# Editing an antibody against an isochorismatase-like protein

How can an antibody cover a surface that is partly oily and partly charged? This largely helical site, on an isochorismatase-like domain-containing protein from Mycosphaerellales, mixed nonpolar side chains with acidic and basic ones. Burying nonpolar groups is generally favorable, whereas burying a charge without a partner is costly.

Target sequence: MSTPQDPTSPFNYPPSQTALLLLDFQTFTINLCASAGEAALAKAATLRQWALSQKILIIHSIIDIDGTVPPQTKGVSRVQNMLAGIKSDPESGREPPSIAAGTDQSKEVVSLKQPGIVSGIKSEECQGLLKDRGIKNLIICGLSTSGAVLRTTVPATDDGYVVSVISDACADRTVELHETLMASVLGSRAHVATLEEFLGEWKKGESGR

Starting antibody Fv: VH: QVQLQESGAEVMKPGASVKISCKATGYNIFFFYMEWVKQRPGHGLEWIGEILPFFEETYYNEKFKGKATFTADTSSNTAYMQLSSLTSEDSAVYYCARLLGLDDYWGQGTTLTVSS VL: DIELTQSPATLSVTPGDSVSLSCRASQSVSEFLHWYQQKSHESPRLLIKYINKLESGIPSRFSGSGSGTDFTLSINSVETEDFGMYFCQQTYSRPLTFGGGTKLEIK

Predicted starting complex, target first:
Amino acid sequence: MSTPQDPTSPFNYPPSQTALLLLDFQTFTINLCASAGEAALAKAATLRQWALSQKILIIHSIIDIDGTVPPQTKGVSRVQNMLAGIKSDPESGREPPSIAAGTDQSKEVVSLKQPGIVSGIKSEECQGLLKDRGIKNLIICGLSTSGAVLRTTVPATDDGYVVSVISDACADRTVELHETLMASVLGSRAHVATLEEFLGEWKKGESGR
Amino acid sequence: QVQLQESGAEVMKPGASVKISCKATGYNIFFFYMEWVKQRPGHGLEWIGEILPFFEETYYNEKFKGKATFTADTSSNTAYMQLSSLTSEDSAVYYCARLLGLDDYWGQGTTLTVSS
Amino acid sequence: DIELTQSPATLSVTPGDSVSLSCRASQSVSEFLHWYQQKSHESPRLLIKYINKLESGIPSRFSGSGSGTDFTLSINSVETEDFGMYFCQQTYSRPLTFGGGTKLEIK
Repeated sequence: MSTPQDPTSPFNYPPSQTALLLLDFQTFTINLCASAGEAALAKAATLRQWALSQKILIIHSIIDIDGTVPPQTKGVSRVQNMLAGIKSDPESGREPPSIAAGTDQSKEVVSLKQPGIVSGIKSEECQGLLKDRGIKNLIICGLSTSGAVLRTTVPATDDGYVVSVISDACADRTVELHETLMASVLGSRAHVATLEEFLGEWKKGESGR
Repeated sequence: QVQLQESGAEVMKPGASVKISCKATGYNIFFFYMEWVKQRPGHGLEWIGEILPFFEETYYNEKFKGKATFTADTSSNTAYMQLSSLTSEDSAVYYCARLLGLDDYWGQGTTLTVSS
Repeated sequence: DIELTQSPATLSVTPGDSVSLSCRASQSVSEFLHWYQQKSHESPRLLIKYINKLESGIPSRFSGSGSGTDFTLSINSVETEDFGMYFCQQTYSRPLTFGGGTKLEIK
């Protein structure tokens, strides 16, 4: 048994202690992020296939369409409108086929989050899964950069996870907001990298894992 | 099968207002940007702006602020563009389109003629 | 506003020729550059999105390349159905903008 040489490096953790979080890649969120959402989806689909090849646990964080919005949530009516829109067009609430979870739940898990809760790691079920699987290293991508990505990354780093954010597999409604958050906010506590940069560094660390 | 059906051609006098409709079938407009595009001979394609019903948000190209007003009625799945204070420079073909997202769709175009 | 400058304005060719159409952006648009075809009295038709991703149903003789500010649409072995207008469009930032177009016409 060994510990990573540099415990701050995501590249020193084995696949068995690593999880990929795919945050809110539902059709409606992709469309709300416009062209950048579609571009991020393509990168996330590639990242998902890579994670499967590495035997890295994949967690699909999905807004629970049937859940109840907490009554104290600022913007509760907007969240209720979101749910109503999805119920009138259920395909809008599903992940596109290119990224949708497969049937083998030992490899991929769908984690439902209560509507109105933005973070992808706050549920007791998700926390329990991460603890039970011994996860210490998180790879995060998703929609939106200012929403689920930011609000998952920050508490994850405070909870002691090593966190990587795959910048081109994230998007926001404007490219300027996305780039500002990546450059000025997320990088202070998380490892921000493009898909190509991350995969290249992961491969370099392969022998030490 | 997604279709965007625009209202029919309009002939208007200067100073009037017109409202062009864009009815969507095959999807719900609530989560999708609806784009509006102007095309005159010799001027190419000009983006007028967009509406996103989910956030009740509109964005206007600065050139069209005060000229164009966007609304949407999610119950009838229809987007609207109103053009005010019409002049001959408003004579054009106007398209509604869904350009941002997974797929690209255009209305058939609405020809507006403004003449005295 | 991001200006897209297309060149040439008109390109006269014989069916079977291979051609390249240029689009230059006034600033980087990253990968958010798309190409449309428009025939007379028709709505624009998306050919290529994100520089080089060919849309479903578009013939493989169409291809796109470039990065940042300089982009190219290529048509290998032009067919008679390809004549018409071609526009580039950026979706990097608002306002969304189109190039002025290139007319592809029979020589």

All structures and outcomes here came from a prediction model, and real binding may differ. HC and LC mark the antibody's heavy and light chains, numbered sequentially along each. Every candidate was compared with the baseline, the best design up to that point.

## Tyrosine in place of HC Leu100

HC Leu100, in CDR-H3, rested against target Ala34. With tyrosine there, the candidate scored below the baseline. The ring reached target Ser35 as well, but LC Tyr50 lost its packing on that serine, suggesting that the extra bulk crowded a neighbor.

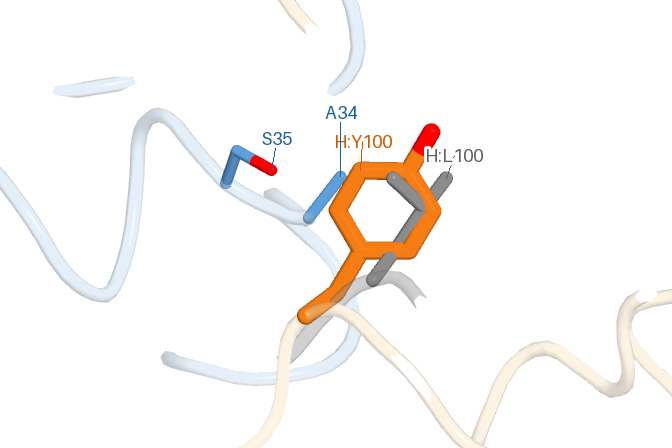
Tyrosine in place of HC Leu100 near target Ala34 and Ser35, with the old side chain gray, the new one orange and target residues blue. The close-ups each come from a single predicted structure, whose polar contacts are dashed; the discussion ignores those that don't recur across predictions.

## Aspartate in place of HC Leu102

Further along CDR-H3, HC Leu102 packed against target Ile30 and Glu38. Aspartate was predicted to be neutral, and the baseline stayed. The new side chain only grazed target Ser35, while HC Tyr33 gained a hydrogen bond to target Arg173. Such shifts may have offset the lost packing.

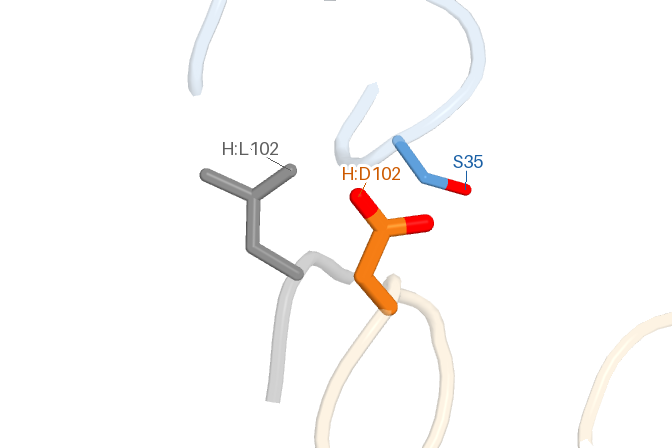
Aspartate in place of HC Leu102 near target Ser35, with the old binder laid onto the new pose.

## Arginine in place of HC Asn28

In CDR-H1, HC Asn28 hydrogen-bonded to target Ser88 and touched Asp89. The arginine candidate scored about level with the baseline and was set aside. It lost the hydrogen bond and lay against Asp89 without forming a salt bridge: opposite charges need suitable geometry to pair.

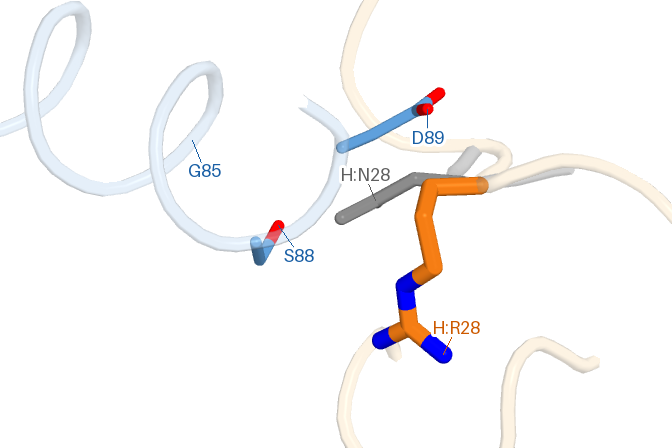
Arginine in place of HC Asn28, with target Gly85, Ser88 and Asp89.

## Lysine in place of HC Gly101

HC Gly101, in CDR-H3, only brushed target Asn31, Ala34, Ser35 and Glu38. Lysine brought a predicted loss. It packed on Glu38 without a salt bridge, and HC Asn28 and Phe30 lost contacts. The long chain may have been hard to fit so near the target.

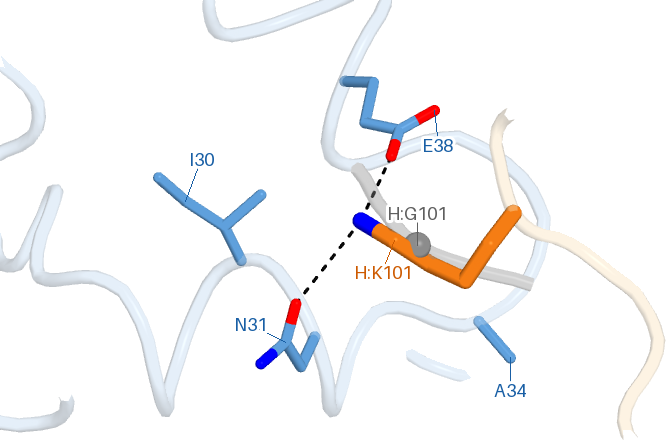
Lysine in place of HC Gly101, with target Ile30, Asn31, Ala34 and Glu38.

## Tyrosine in place of HC Phe54

The ring of HC Phe54, in CDR-H2, lay on target Leu32 and Met82. Tyrosine left the score essentially unchanged and was not adopted. It preserved both contacts and reached target Arg78, so the hydroxyl seemed tolerable but offered no clear advantage.

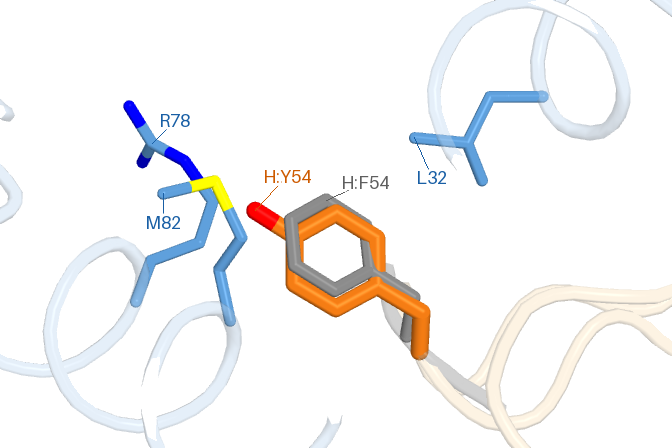
Tyrosine in place of HC Phe54, with target Leu32, Arg78 and Met82.

## Leucine in place of HC Phe31

HC Phe31, in CDR-H1, nestled among target Phe28, Leu32, Met82, Gly85, Ile86 and Ser92. The leucine candidate was expected to be a weaker binder. Only the Met82 and Ile86 contacts survived. Although nonpolar, leucine apparently could not cover this patch as the broad ring had.

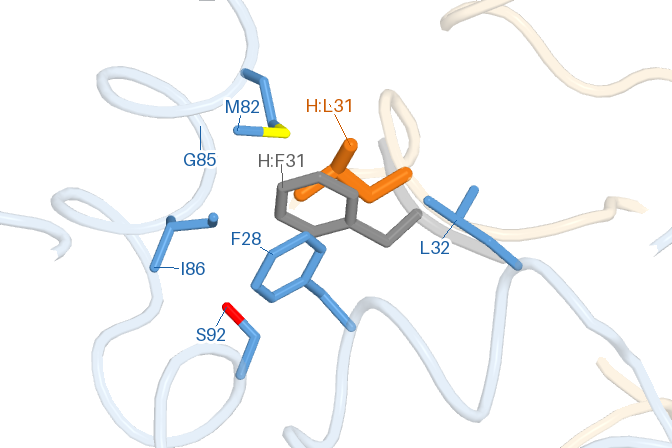
Leucine in place of HC Phe31, with target Phe28, Leu32, Met82, Gly85, Ile86 and Ser92.

## Alanine in place of HC Phe54

Alanine removed the HC Phe54 ring that covered target Leu32 and Met82. This edit was predicted to be deleterious. Alanine made no lasting contact, and a new salt bridge between HC Glu50 and target Arg173 did not compensate. Since tyrosine had been tolerated, the ring's packing probably mattered.

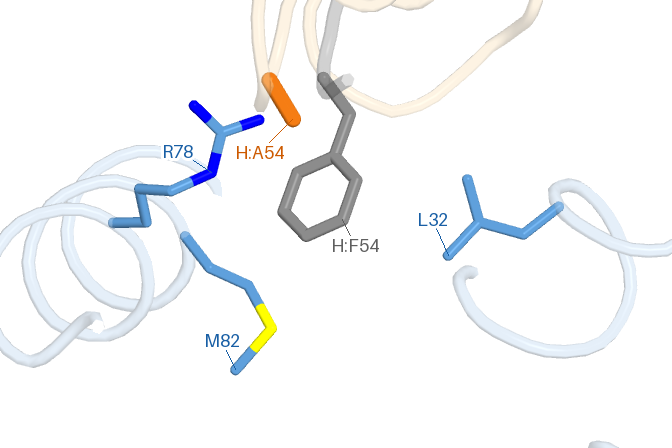
Alanine in place of HC Phe54, with target Leu32, Arg78 and Met82.

## Leucine in place of LC Arg94

LC Arg94, in CDR-L3, made only glancing contact with target Arg173. With leucine, the candidate scored far below the baseline. Leucine had no stable hold on the target, and HC Asn28 slipped off target Asp89. These small changes did not explain so large a drop.

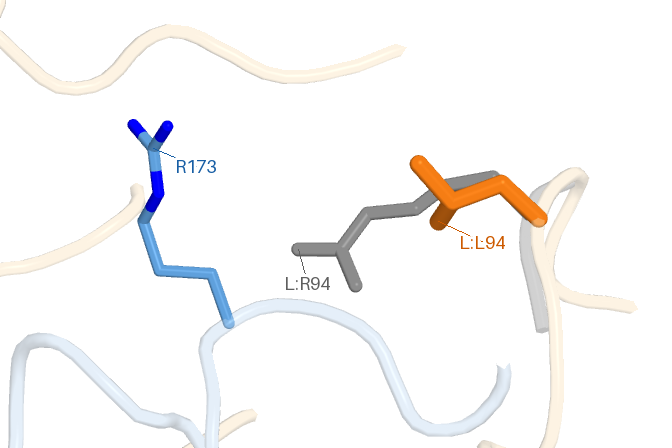
Leucine in place of LC Arg94, beside target Arg173.

## Asparagine in place of LC Arg94

Asparagine put a short polar group where LC Arg94 had skimmed target Arg173. The result was a predicted loss. Like leucine, it made no sustained contact. Arginine's length or charge may have mattered in a way the contacts did not reveal.

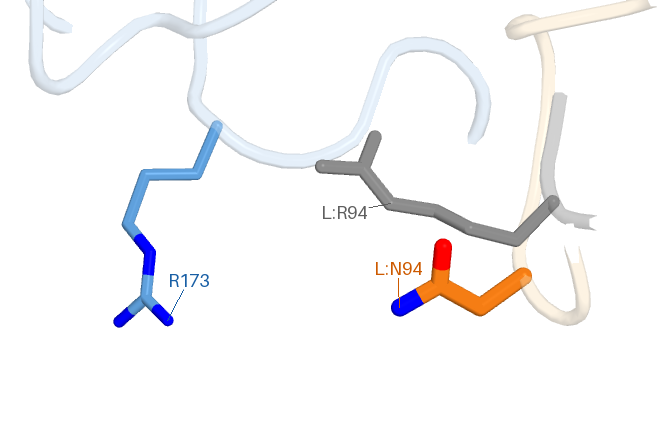
Asparagine in place of LC Arg94, beside target Arg173.

## Lysine in place of HC Phe31

Lysine introduced a positive charge where HC Phe31 met the patch around target Phe28, Met82 and Ile86. The candidate scored far below the baseline. The model could not place the antibody reliably, plausibly because this oily surface offered little to repay stripping water from a charge.

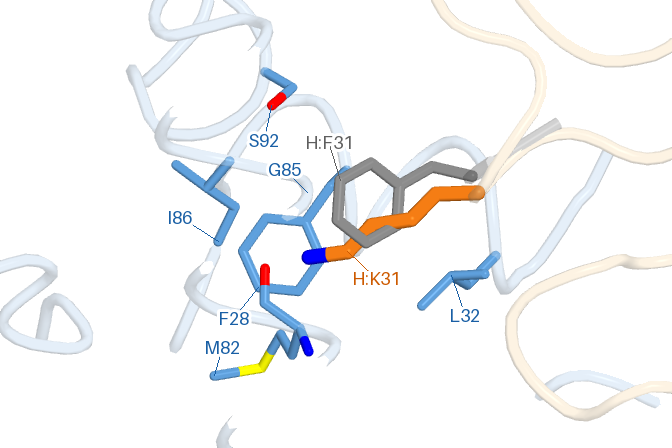
Lysine in place of HC Phe31, laid onto the earlier design's pose, with target Phe28, Leu32, Met82 and Ile86.

## Aspartate in place of HC Phe31

Aspartate presented a negative charge to the same nonpolar patch that HC Phe31 had covered. A large predicted loss followed. Again the binding arrangement was uncertain, suggesting that the patch disfavored charge of either sign.

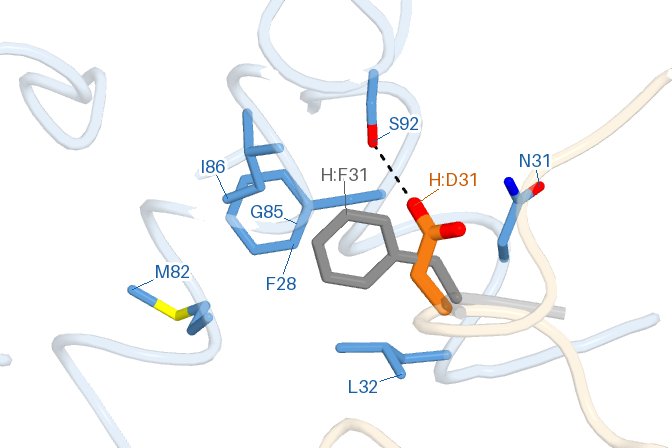
Aspartate in place of HC Phe31, with target Phe28, Leu32, Met82 and Ile86.

## Alanine in place of HC Gly101

Alanine added a methyl group at HC Gly101, which had lightly touched target Asn31, Ala34, Ser35 and Glu38. This candidate scored far above the baseline and replaced it. Alanine itself merely grazed Asn31 and Glu38, but the HC Leu102 backbone gained a hydrogen bond to Glu38, and LC Tyr50 reached target Ala39. Alanine restricts backbone motion more than glycine does, so it may have steadied the loop without lysine's bulk.

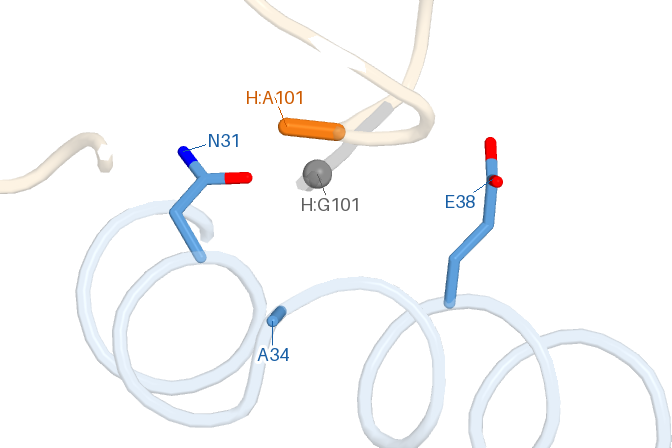
Alanine in place of HC Gly101, with target Asn31, Ala34 and Glu38.

## Aspartate in place of HC Phe31, alongside HC Ala101

In the new baseline, HC Phe31 still covered the patch around target Phe28 and Met82. Aspartate here was expected to make a much weaker binder. No dependable pose emerged, so the altered CDR-H3 apparently could not make up for the missing ring.

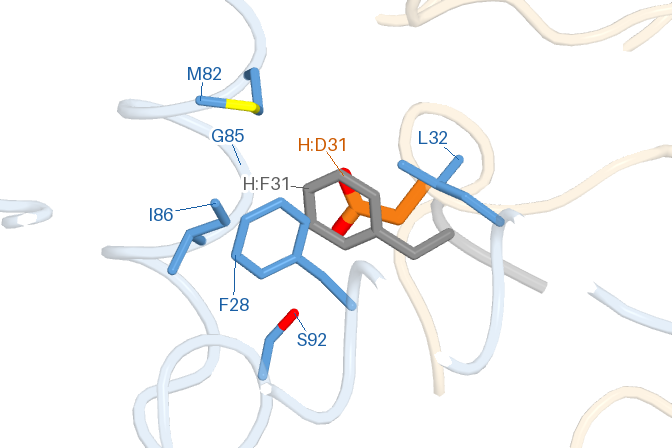
Aspartate in place of HC Phe31, with target Phe28, Leu32, Met82 and Ile86.

## Histidine in place of LC Phe32

LC Phe32, in CDR-L1, packed against target Ala36. Histidine was predicted to be strongly deleterious. It touched target Val175 instead, and across the interface HC Phe31 lost target Leu32. The smaller, more polar ring may have let the whole antibody settle differently.

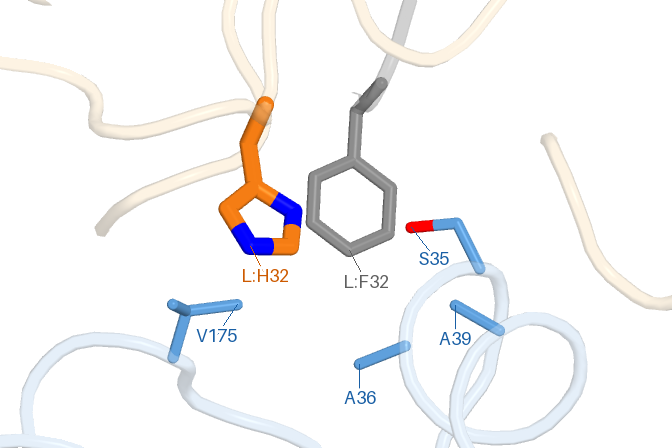
Histidine in place of LC Phe32, with target Ser35, Ala36, Ala39 and Val175.

## Arginine in place of HC Phe31

Arginine offered a flat, charged group where HC Phe31 had packed among target Phe28, Leu32, Met82 and Ile86. The predicted loss was large. As with lysine and aspartate, no trustworthy pose was found. Flatness, it seemed, could not substitute for nonpolar character.

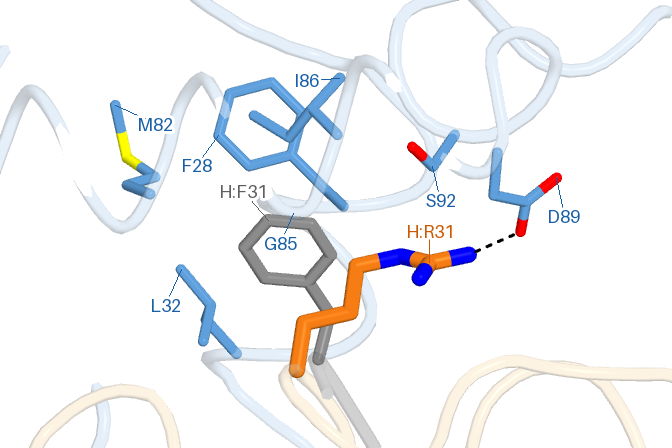
Arginine in place of HC Phe31, with target Phe28, Leu32, Met82, Ile86 and Asp89.

## Arginine in place of LC Ser93

LC Ser93, in CDR-L3, had no regular contact with the target. Arginine gave a predicted gain, and this candidate became the baseline. It lay against target Val175 and formed salt bridges with Glu176 and Glu179, probably because it had both the reach and the charge for this acidic stretch of helix. Elsewhere, LC Glu31 paired with target Lys43, and HC Tyr59 hydrogen-bonded to target Arg173.

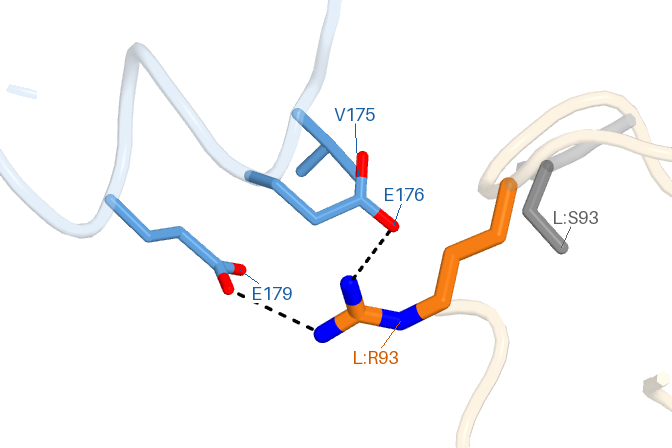
Arginine in place of LC Ser93, with target Val175, Glu176 and Glu179.

## Glycine in place of HC Leu100

By now, HC Leu100 packed on target Ser35 and shared a backbone-to-backbone hydrogen bond with it. Glycine was predicted to be neutral, leaving the baseline unchanged. The packing vanished but the hydrogen bond remained. Together with the tyrosine result, this suggested that the backbone mattered more here than side-chain bulk.

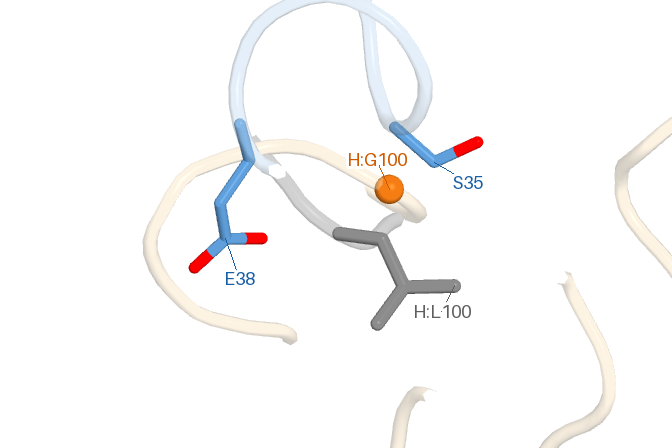
Glycine in place of HC Leu100, with target Ser35 and Glu38.

## The resulting design

The best design carried alanine in place of HC Gly101 and arginine in place of LC Ser93. It scored far above the starting antibody, and its interface was predicted with confidence.

Final sequence: VH: QVQLQESGAEVMKPGASVKISCKATGYNIFFFYMEWVKQRPGHGLEWIGEILPFFEETYYNEKFKGKATFTADTSSNTAYMQLSSLTSEDSAVYYCARLLALDDYWGQGTTLTVSS VL: DIELTQSPATLSVTPGDSVSLSCRASQSVSEFLHWYQQKSHESPRLLIKYINKLESGIPSRFSGSGSGTDFTLSINSVETEDFGMYFCQQTYRRPLTFGGGTKLEIK

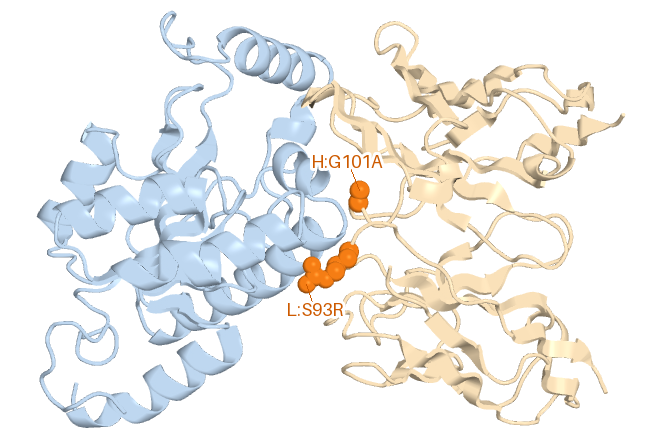
The whole final complex, with the target pale blue, the binder pale orange and the side chains that differ from the start as orange spheres.

## What this target wants from a binder

The predictions favored aromatic rings on the nonpolar surfaces: phenylalanine at HC 31 against target Phe28, Leu32, Met82 and Ile86, phenylalanine or tyrosine at HC 54, and phenylalanine at LC 32 near target Ala36. They preferred alanine at HC 101, beside CDR-H3 backbone hydrogen bonds to target Ser35 and Glu38. Arginine was favored at LC 93, facing target Glu176 and Glu179, and at LC 94, which in the final model hydrogen-bonded to the backbone of target Arg173.

HC 28 and 102 tolerated the edits tried, and HC 100 accepted glycine. The predictions argued against charge at HC 31, smaller side chains replacing the key rings, and added bulk such as tyrosine at HC 100 or lysine at HC 101.